The target was a chemoreceptor zinc-binding domain-containing protein from Nitrosomonadales, and the sequence used may represent just one domain of it. The site of interest was a mostly helical surface that also took in a few loop residues.

Target sequence: MQLIRERVGQESGNSPQPVERAHDHAFIGIDFVEVAESHVLFFGRVKDYLNGEPLDAGADLSEFDRNCELERWLQGVGTKRFGQLRSFARLRDAHAEFHNLATDVLAMIHAGSWIAAEHMRKNELSQALRRVLITLTELNESIRKQGAGVS

The binder was a nanobody (VHH), a single antibody domain whose framework carries the loops CDR1, CDR2 and CDR3.

Starting sequence: EVQLVESGGGLVQPGGSLRLSCAASGFTLSDYVISWVRQAPGKGLEWIGVIATDGSTFYNPSLKSLVTISRDNSKNTLYLQMNSLRAEDTATYYCARERSERYPGGRPGFDIWGQGTTVTVSS

Residues were numbered sequentially along each chain, without an antibody numbering scheme. All complexes were modelled and all binding outcomes predicted from them; nothing was measured. Each mutant was made from, and compared with, the best design so far, called the working design.

The first mutant combined V50L in CDR2 with P108L in CDR3, and its predicted binding was weaker. One mutation enlarged a hydrophobic side chain, and the other removed a proline's restraint on the backbone. Neither this mutant nor the starting nanobody could be placed reliably on the target, so contacts could not explain the result.

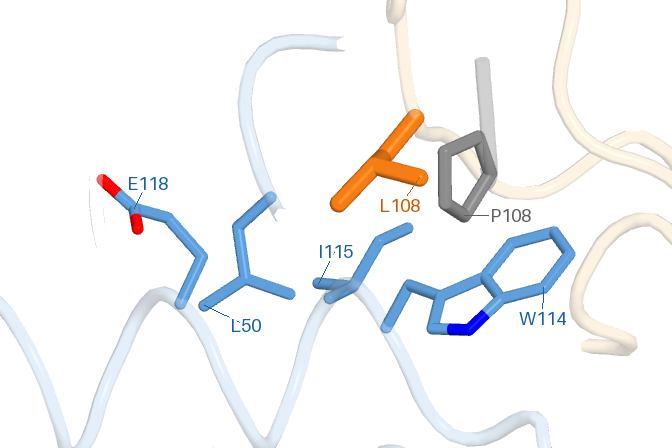
P108L near target Leu50, Trp114, Ile115 and Glu118, with the old side chain in gray, the new one in orange and target residues in blue. The close-ups each come from a single predicted structure, whose polar contacts are dashed; the text goes by what most predictions agree on, which may be fewer bonds.

R107A, in CDR3, left predicted binding essentially unchanged. Cutting a long, positively charged side chain back to a methyl group did nothing to settle how the nanobody sat on the target, and the starting sequence remained the working design.

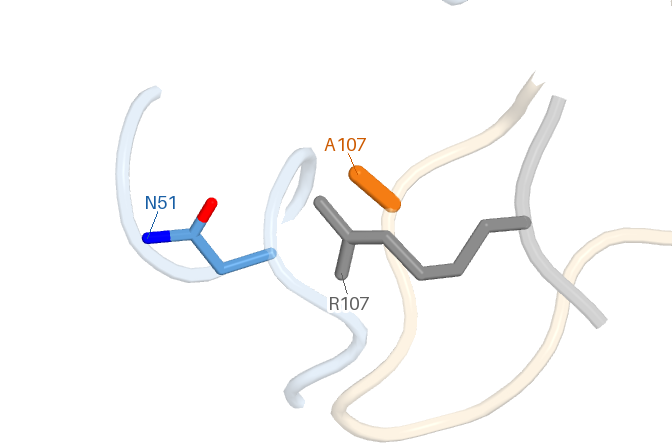
R107A beside target Asn51.

The mutant carrying Y59I in CDR2 and R102K in CDR3 was inferior by the score. Isoleucine replaced an aromatic ring with a branched chain, while lysine kept arginine's charge but offered fewer hydrogen-bond donors. With no dependable complex to inspect, the cause stayed unknown.

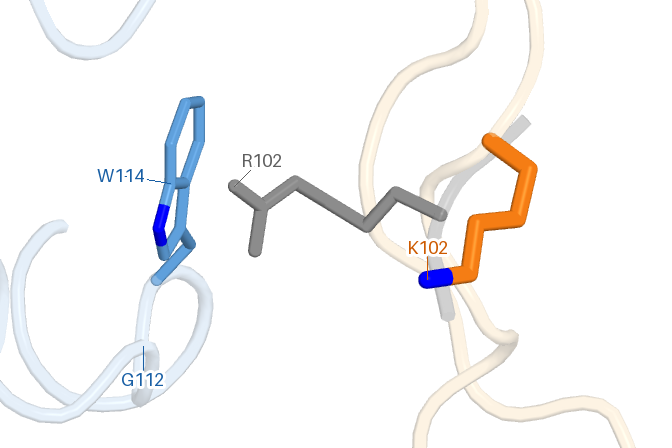
R102K with target Gly112 and Trp114.

Pairing R102L with F110A, both in CDR3, reduced predicted binding. The loop lost a positive charge and a large aromatic group together, and its placement was still uncertain, so neither loss could be singled out.

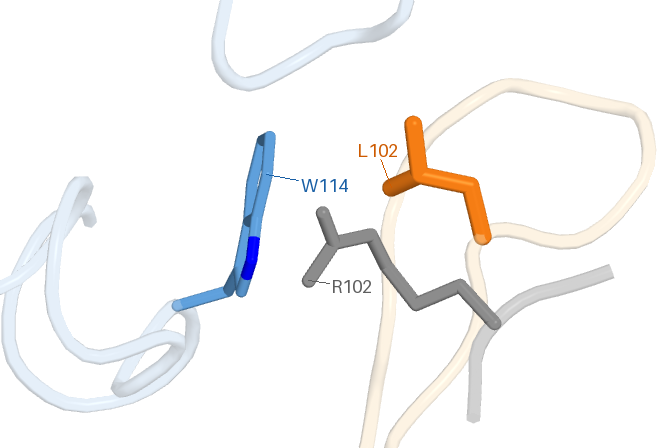
R102L near target Trp114, with the old binder laid onto the new pose.

F58A in CDR2, together with P108L, made the nanobody less likely to bind, by the model. Again no trustworthy arrangement emerged. P108L had now appeared in two unfavorable mutants, but each time with a partner that could have been responsible.

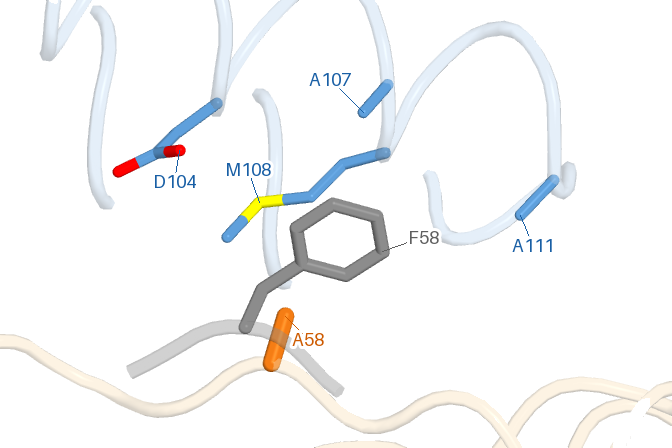
F58A with target Asp104, Ala107, Met108 and Ala111.

G106Q, in CDR3, was predicted to strengthen binding, and this mutant became the working design. The nanobody now took up a position clear enough for its contacts to be read, yet Gln106 itself made no consistent contact with the target. Any benefit was therefore probably indirect. Glycine allows an unusually wide range of backbone angles, and replacing it may have biased the loop toward a shape that suited the site.

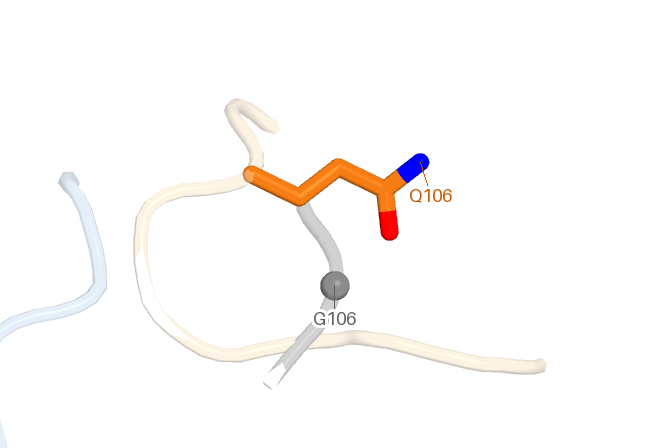
G106Q, with the old binder laid onto the new pose and no target residue close enough to draw.

With Y103L, also in CDR3, predicted binding stayed about the same. Neither tyrosine nor leucine engaged the target in any lasting way, which fitted a position with little need for an aromatic ring or a hydroxyl group. The working design kept its tyrosine.

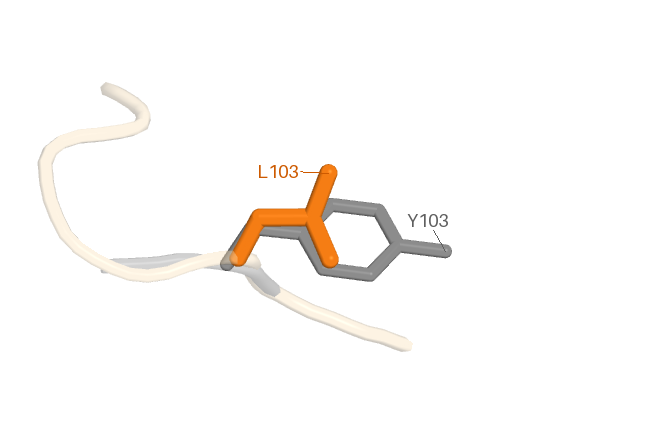
Y103L, with no target residue near enough to be shown.

R102L, this time on its own, gave weaker predicted binding. The binder's Arg102 had formed a hydrogen bond to the backbone of target Tyr49 and rested against target Trp114. Leucine preserved the tryptophan contact, but its side chain could not make the hydrogen bond. In this version of the loop it found no new partner, so the exchange apparently gave up a polar interaction without compensation.

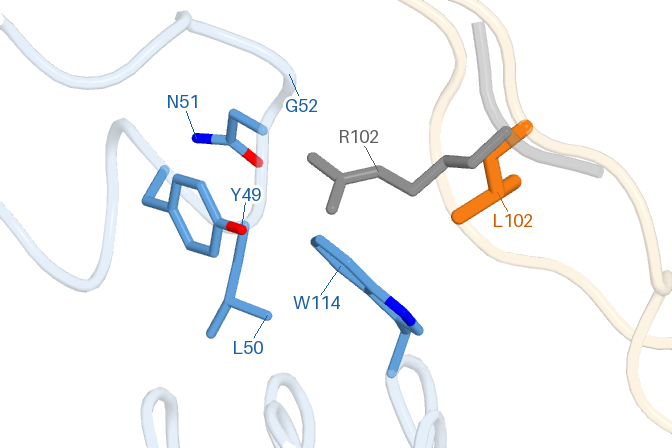
R102L among target Tyr49, Leu50, Asn51, Gly52 and Trp114.

V33Y in CDR1 and P108D in CDR3 together greatly reduced predicted binding. In the working design, Val33 lay against target Ser113, and Pro108 against target Trp114 and Ile115. The mutant no longer had a well-defined place on the target. Tyrosine may have been too bulky for the space valine occupied, or aspartate may have put a charge against nonpolar side chains; the double mutation could not separate these explanations.

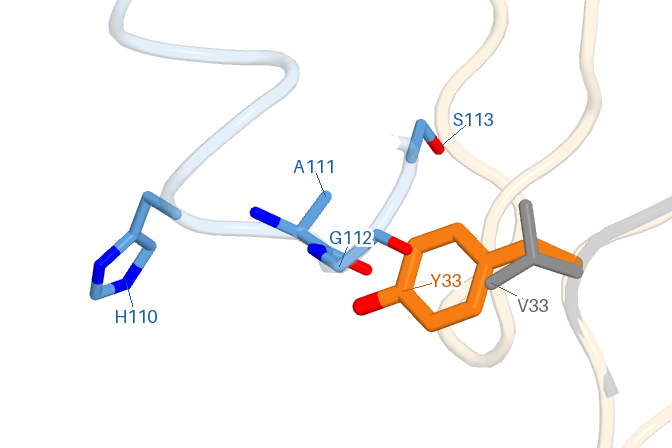
V33Y near target His110, Ala111, Gly112 and Ser113, with the mutant laid onto the earlier design's pose.

The V50Y mutant was far inferior by the score. The binder's Val50 had fitted against target Ser113 and Ala116, and with tyrosine there the modelled complex became unreliable. Small target side chains let a binder approach closely, so a large ring probably had too little room.

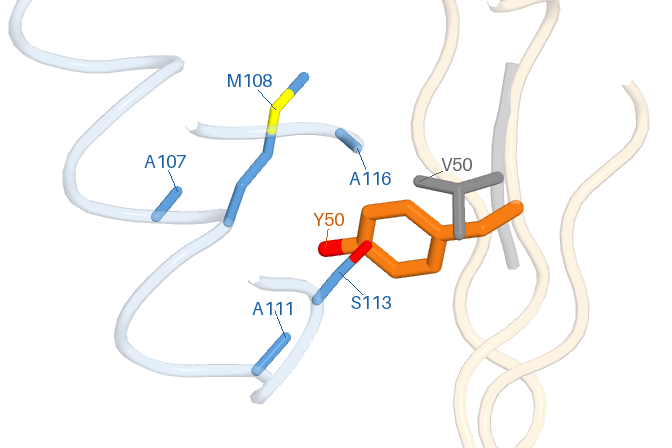
V50Y with target Ala107, Met108, Ala111, Ser113 and Ala116.

F110L was predicted to weaken binding. Both the original phenylalanine and the new leucine touched target Ile115, so no lost partner accounted for the difference. The broad aromatic face may simply have covered the isoleucine better than a smaller, branched side chain did.

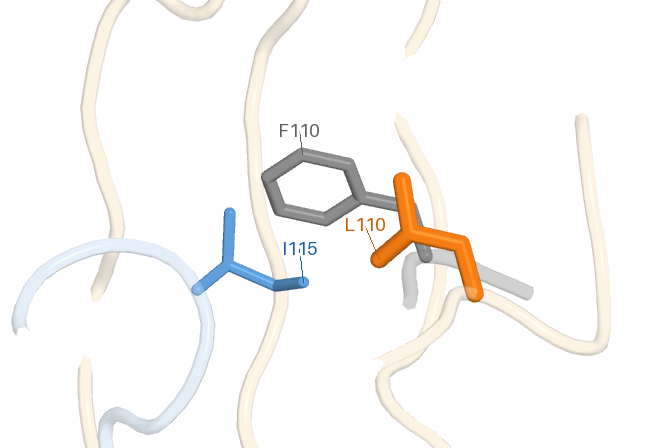
F110L beside target Ile115.

After E98M, in CDR3, predicted binding was much weaker. The binder's Glu98 had nestled against target Ser113, Trp114 and Ile115 and made hydrogen bonds to the backbone of the latter two. The methionine mutant could not be positioned with confidence. Backbone NH groups at the start of a helix often lack partners within that helix, and a carboxylate is well suited to accept their hydrogen bonds. Methionine offered similar reach without that chemistry, which probably removed an anchor of the interface.

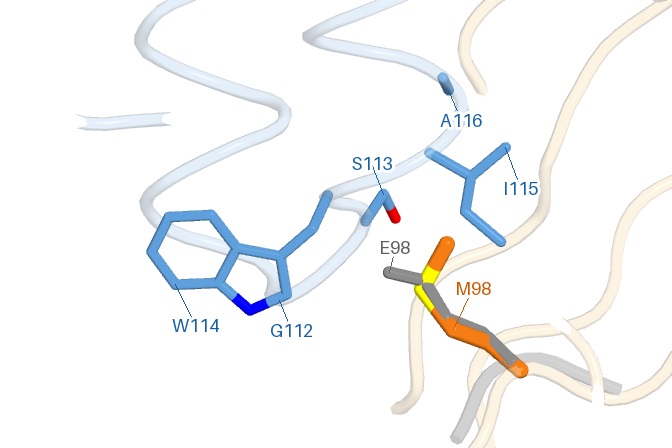
E98M near target Gly112, Ser113, Trp114, Ile115 and Ala116, with the mutant laid onto the earlier design's pose.

By the model, the F58V mutant was less likely to bind. The binder's Phe58 had spread across target Ala107, Met108 and Ala111, whereas valine met Met108 and Ala116. Other contacts shifted too: binder Gly105 gained a backbone-to-backbone hydrogen bond with target Gly52, but binder Val50 parted from target Ser113 and binder Pro61 from target Met120. The ring seemed to suit this nonpolar helical patch and perhaps helped set how the whole nanobody sat.

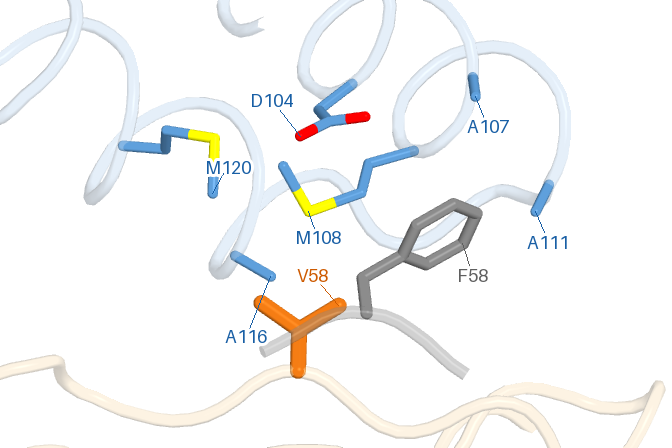
F58V with target Asp104, Ala107, Met108, Ala111, Ala116 and Met120.

Combining P104H and F110D in CDR3 sharply reduced predicted binding. The binder's Pro104 had only grazed target Gly52, while Phe110 had leaned on target Ile115; the mutant had no convincing binding arrangement. Burying a carboxylate against isoleucine would be costly, and even leucine had been unfavorable at position 110. That made F110D a plausible cause, although losing the proline could also have altered the loop.

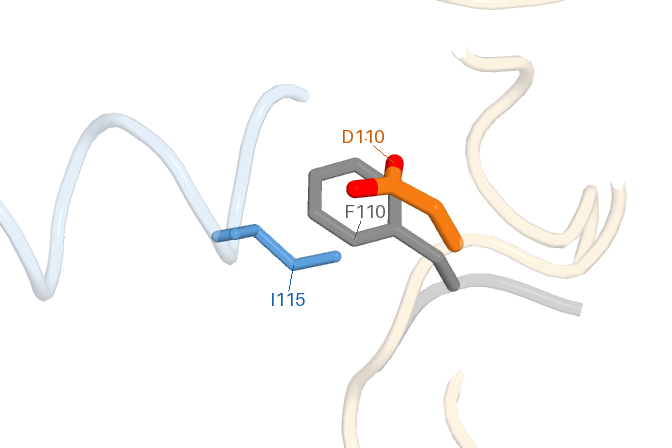
F110D next to target Ile115.

Combining Y103L and R107G in CDR3 improved predicted binding, and both mutations entered the working design. Arg107 had merely brushed target Asn51, but Gly107 made a hydrogen bond to it through the binder's backbone. Leu103 came lightly against target Asn51 and Gly52, where tyrosine had held no regular contact. Elsewhere, binder Trp47 gained contact with target Ile115, binder Phe58 with target Ser113, and binder Arg102 with target Tyr49. Binder Val50 and Pro61 lost their respective contacts with target Ala116 and Met120.

Because Y103L alone had made little difference to the same working design, the comparison pointed to R107G, possibly helped by the leucine. Glycine's small size and flexibility may have let the backbone approach the target more closely.

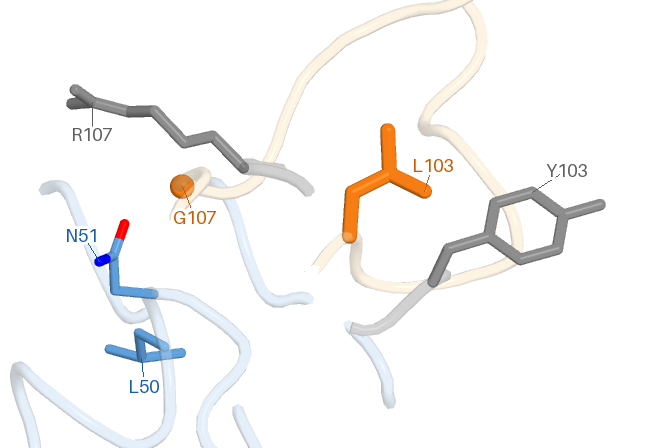
R107G and Y103L with target Leu50 and Asn51.

R102L, made in this new working design, gave stronger predicted binding and was carried forward. Here arginine had hydrogen-bonded to the backbone of target Tyr49 and Glu53 while touching Tyr49 and Trp114. Leucine gave up those bonds but settled among target Tyr49, Leu50 and Trp114.

The same single mutation had been unfavorable earlier, when leucine reached only Trp114. The intervening mutations at positions 103 and 107 had apparently brought it within range of a fuller hydrophobic cluster, where burial could outweigh the lost hydrogen bonds. The value of the side chain thus depended on the loop that presented it.

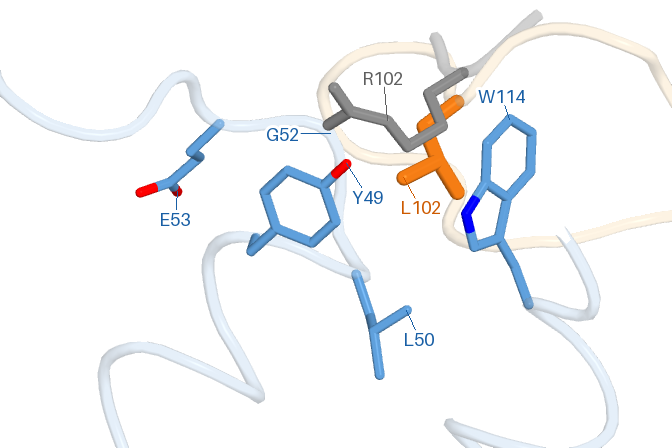
R102L among target Tyr49, Leu50, Gly52, Glu53 and Trp114.

The L102V mutant was inferior by the score. Valine retained the contact with target Trp114 but lost those with target Tyr49 and Leu50. Being one carbon shorter than leucine, it probably could not span the cluster, which suggested that reach mattered here along with hydrophobicity.

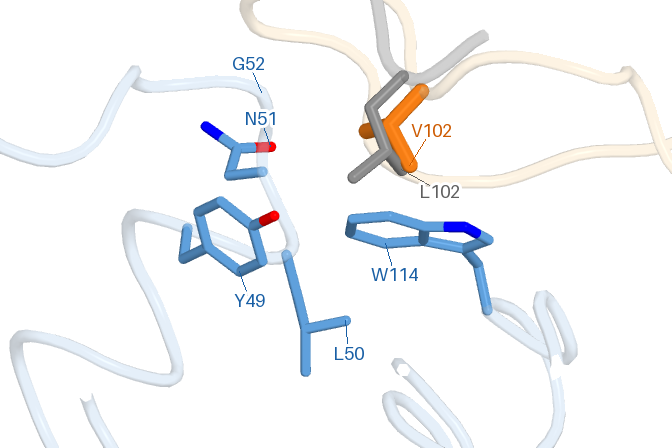
L102V with target Tyr49, Leu50, Asn51, Gly52 and Trp114.

G107S was predicted to weaken binding greatly. The backbone hydrogen bond to target Asn51 disappeared, and serine only skimmed target Leu50 and Asn51. Binder Trp47 also lost target Ile115. New contacts, from binder Val50 to target Ser113 and Ala116 and from binder Phe58 to target Ala107, did not make up the difference. Even a small side chain seemed enough to disturb the close backbone approach that glycine allowed, consistent with alanine having brought no gain in the starting sequence.

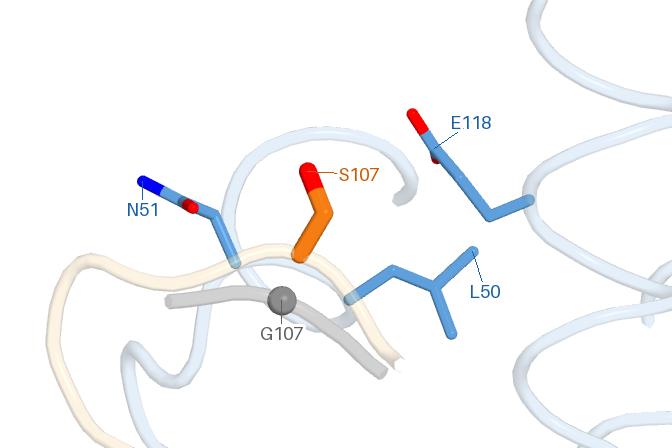
G107S near target Leu50, Asn51 and Glu118.

The best design overall carried R102L, Y103L, G106Q and R107G, all in CDR3. It was far superior to the starting nanobody by the score, although its predicted interface was only moderately confident.

Final sequence: EVQLVESGGGLVQPGGSLRLSCAASGFTLSDYVISWVRQAPGKGLEWIGVIATDGSTFYNPSLKSLVTISRDNSKNTLYLQMNSLRAEDTATYYCARERSELLPGQGPGFDIWGQGTTVTVSS

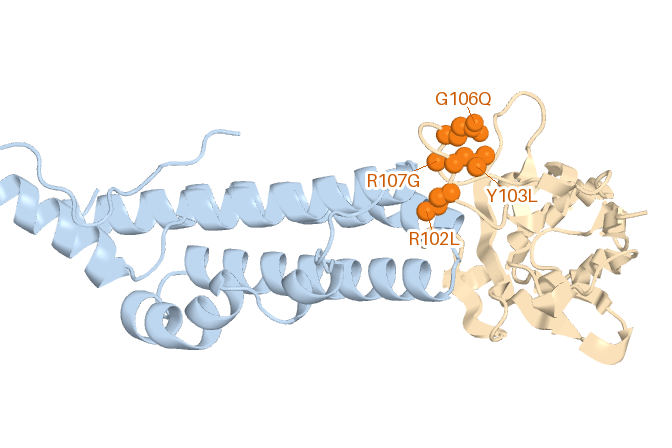
The whole final complex, with the target in pale blue, the binder in pale orange and side chains that differ from the start as orange spheres.

Taken together, the predictions favored a binder that surrounded target Trp114 and Ile115 with nonpolar groups while hydrogen-bonding to their backbone. On the binder, that meant glutamate at position 98 for the hydrogen bonds, an aromatic ring at 110 against Ile115, and a proline at 108 that touched both residues and target Glu118, though this proline was never mutated alone. Toward target Tyr49, Leu50 and Asn51, the preferred CDR3 had glycine at 107 and, once Leu103 and Gly107 were present, a hydrophobic side chain with leucine's reach at 102. The backbones of binder Gly105 and Gly107 both hydrogen-bonded to target Asn51. Glutamine was favored over glycine at 106, apparently for an indirect reason, and position 103 accepted tyrosine or leucine.

Outside CDR3, the predictions favored phenylalanine at binder position 58, over target Met108, Ala111 and Ser113, and compact valines at 50 and, less certainly, 33. The framework also contributed, although its residues were never varied: Trp47 met target Ile115, Ala116 and His119, Asn60 met target His119, and Pro61 met target Glu124. The changes to avoid, by the model, were removing the carboxylate at 98, putting a bulky ring at 50, shrinking Phe58, Leu102 or Phe110, and adding a side chain to Gly107. Negative charges at 108 and 110 also looked unsuitable, though that evidence came only from double mutants.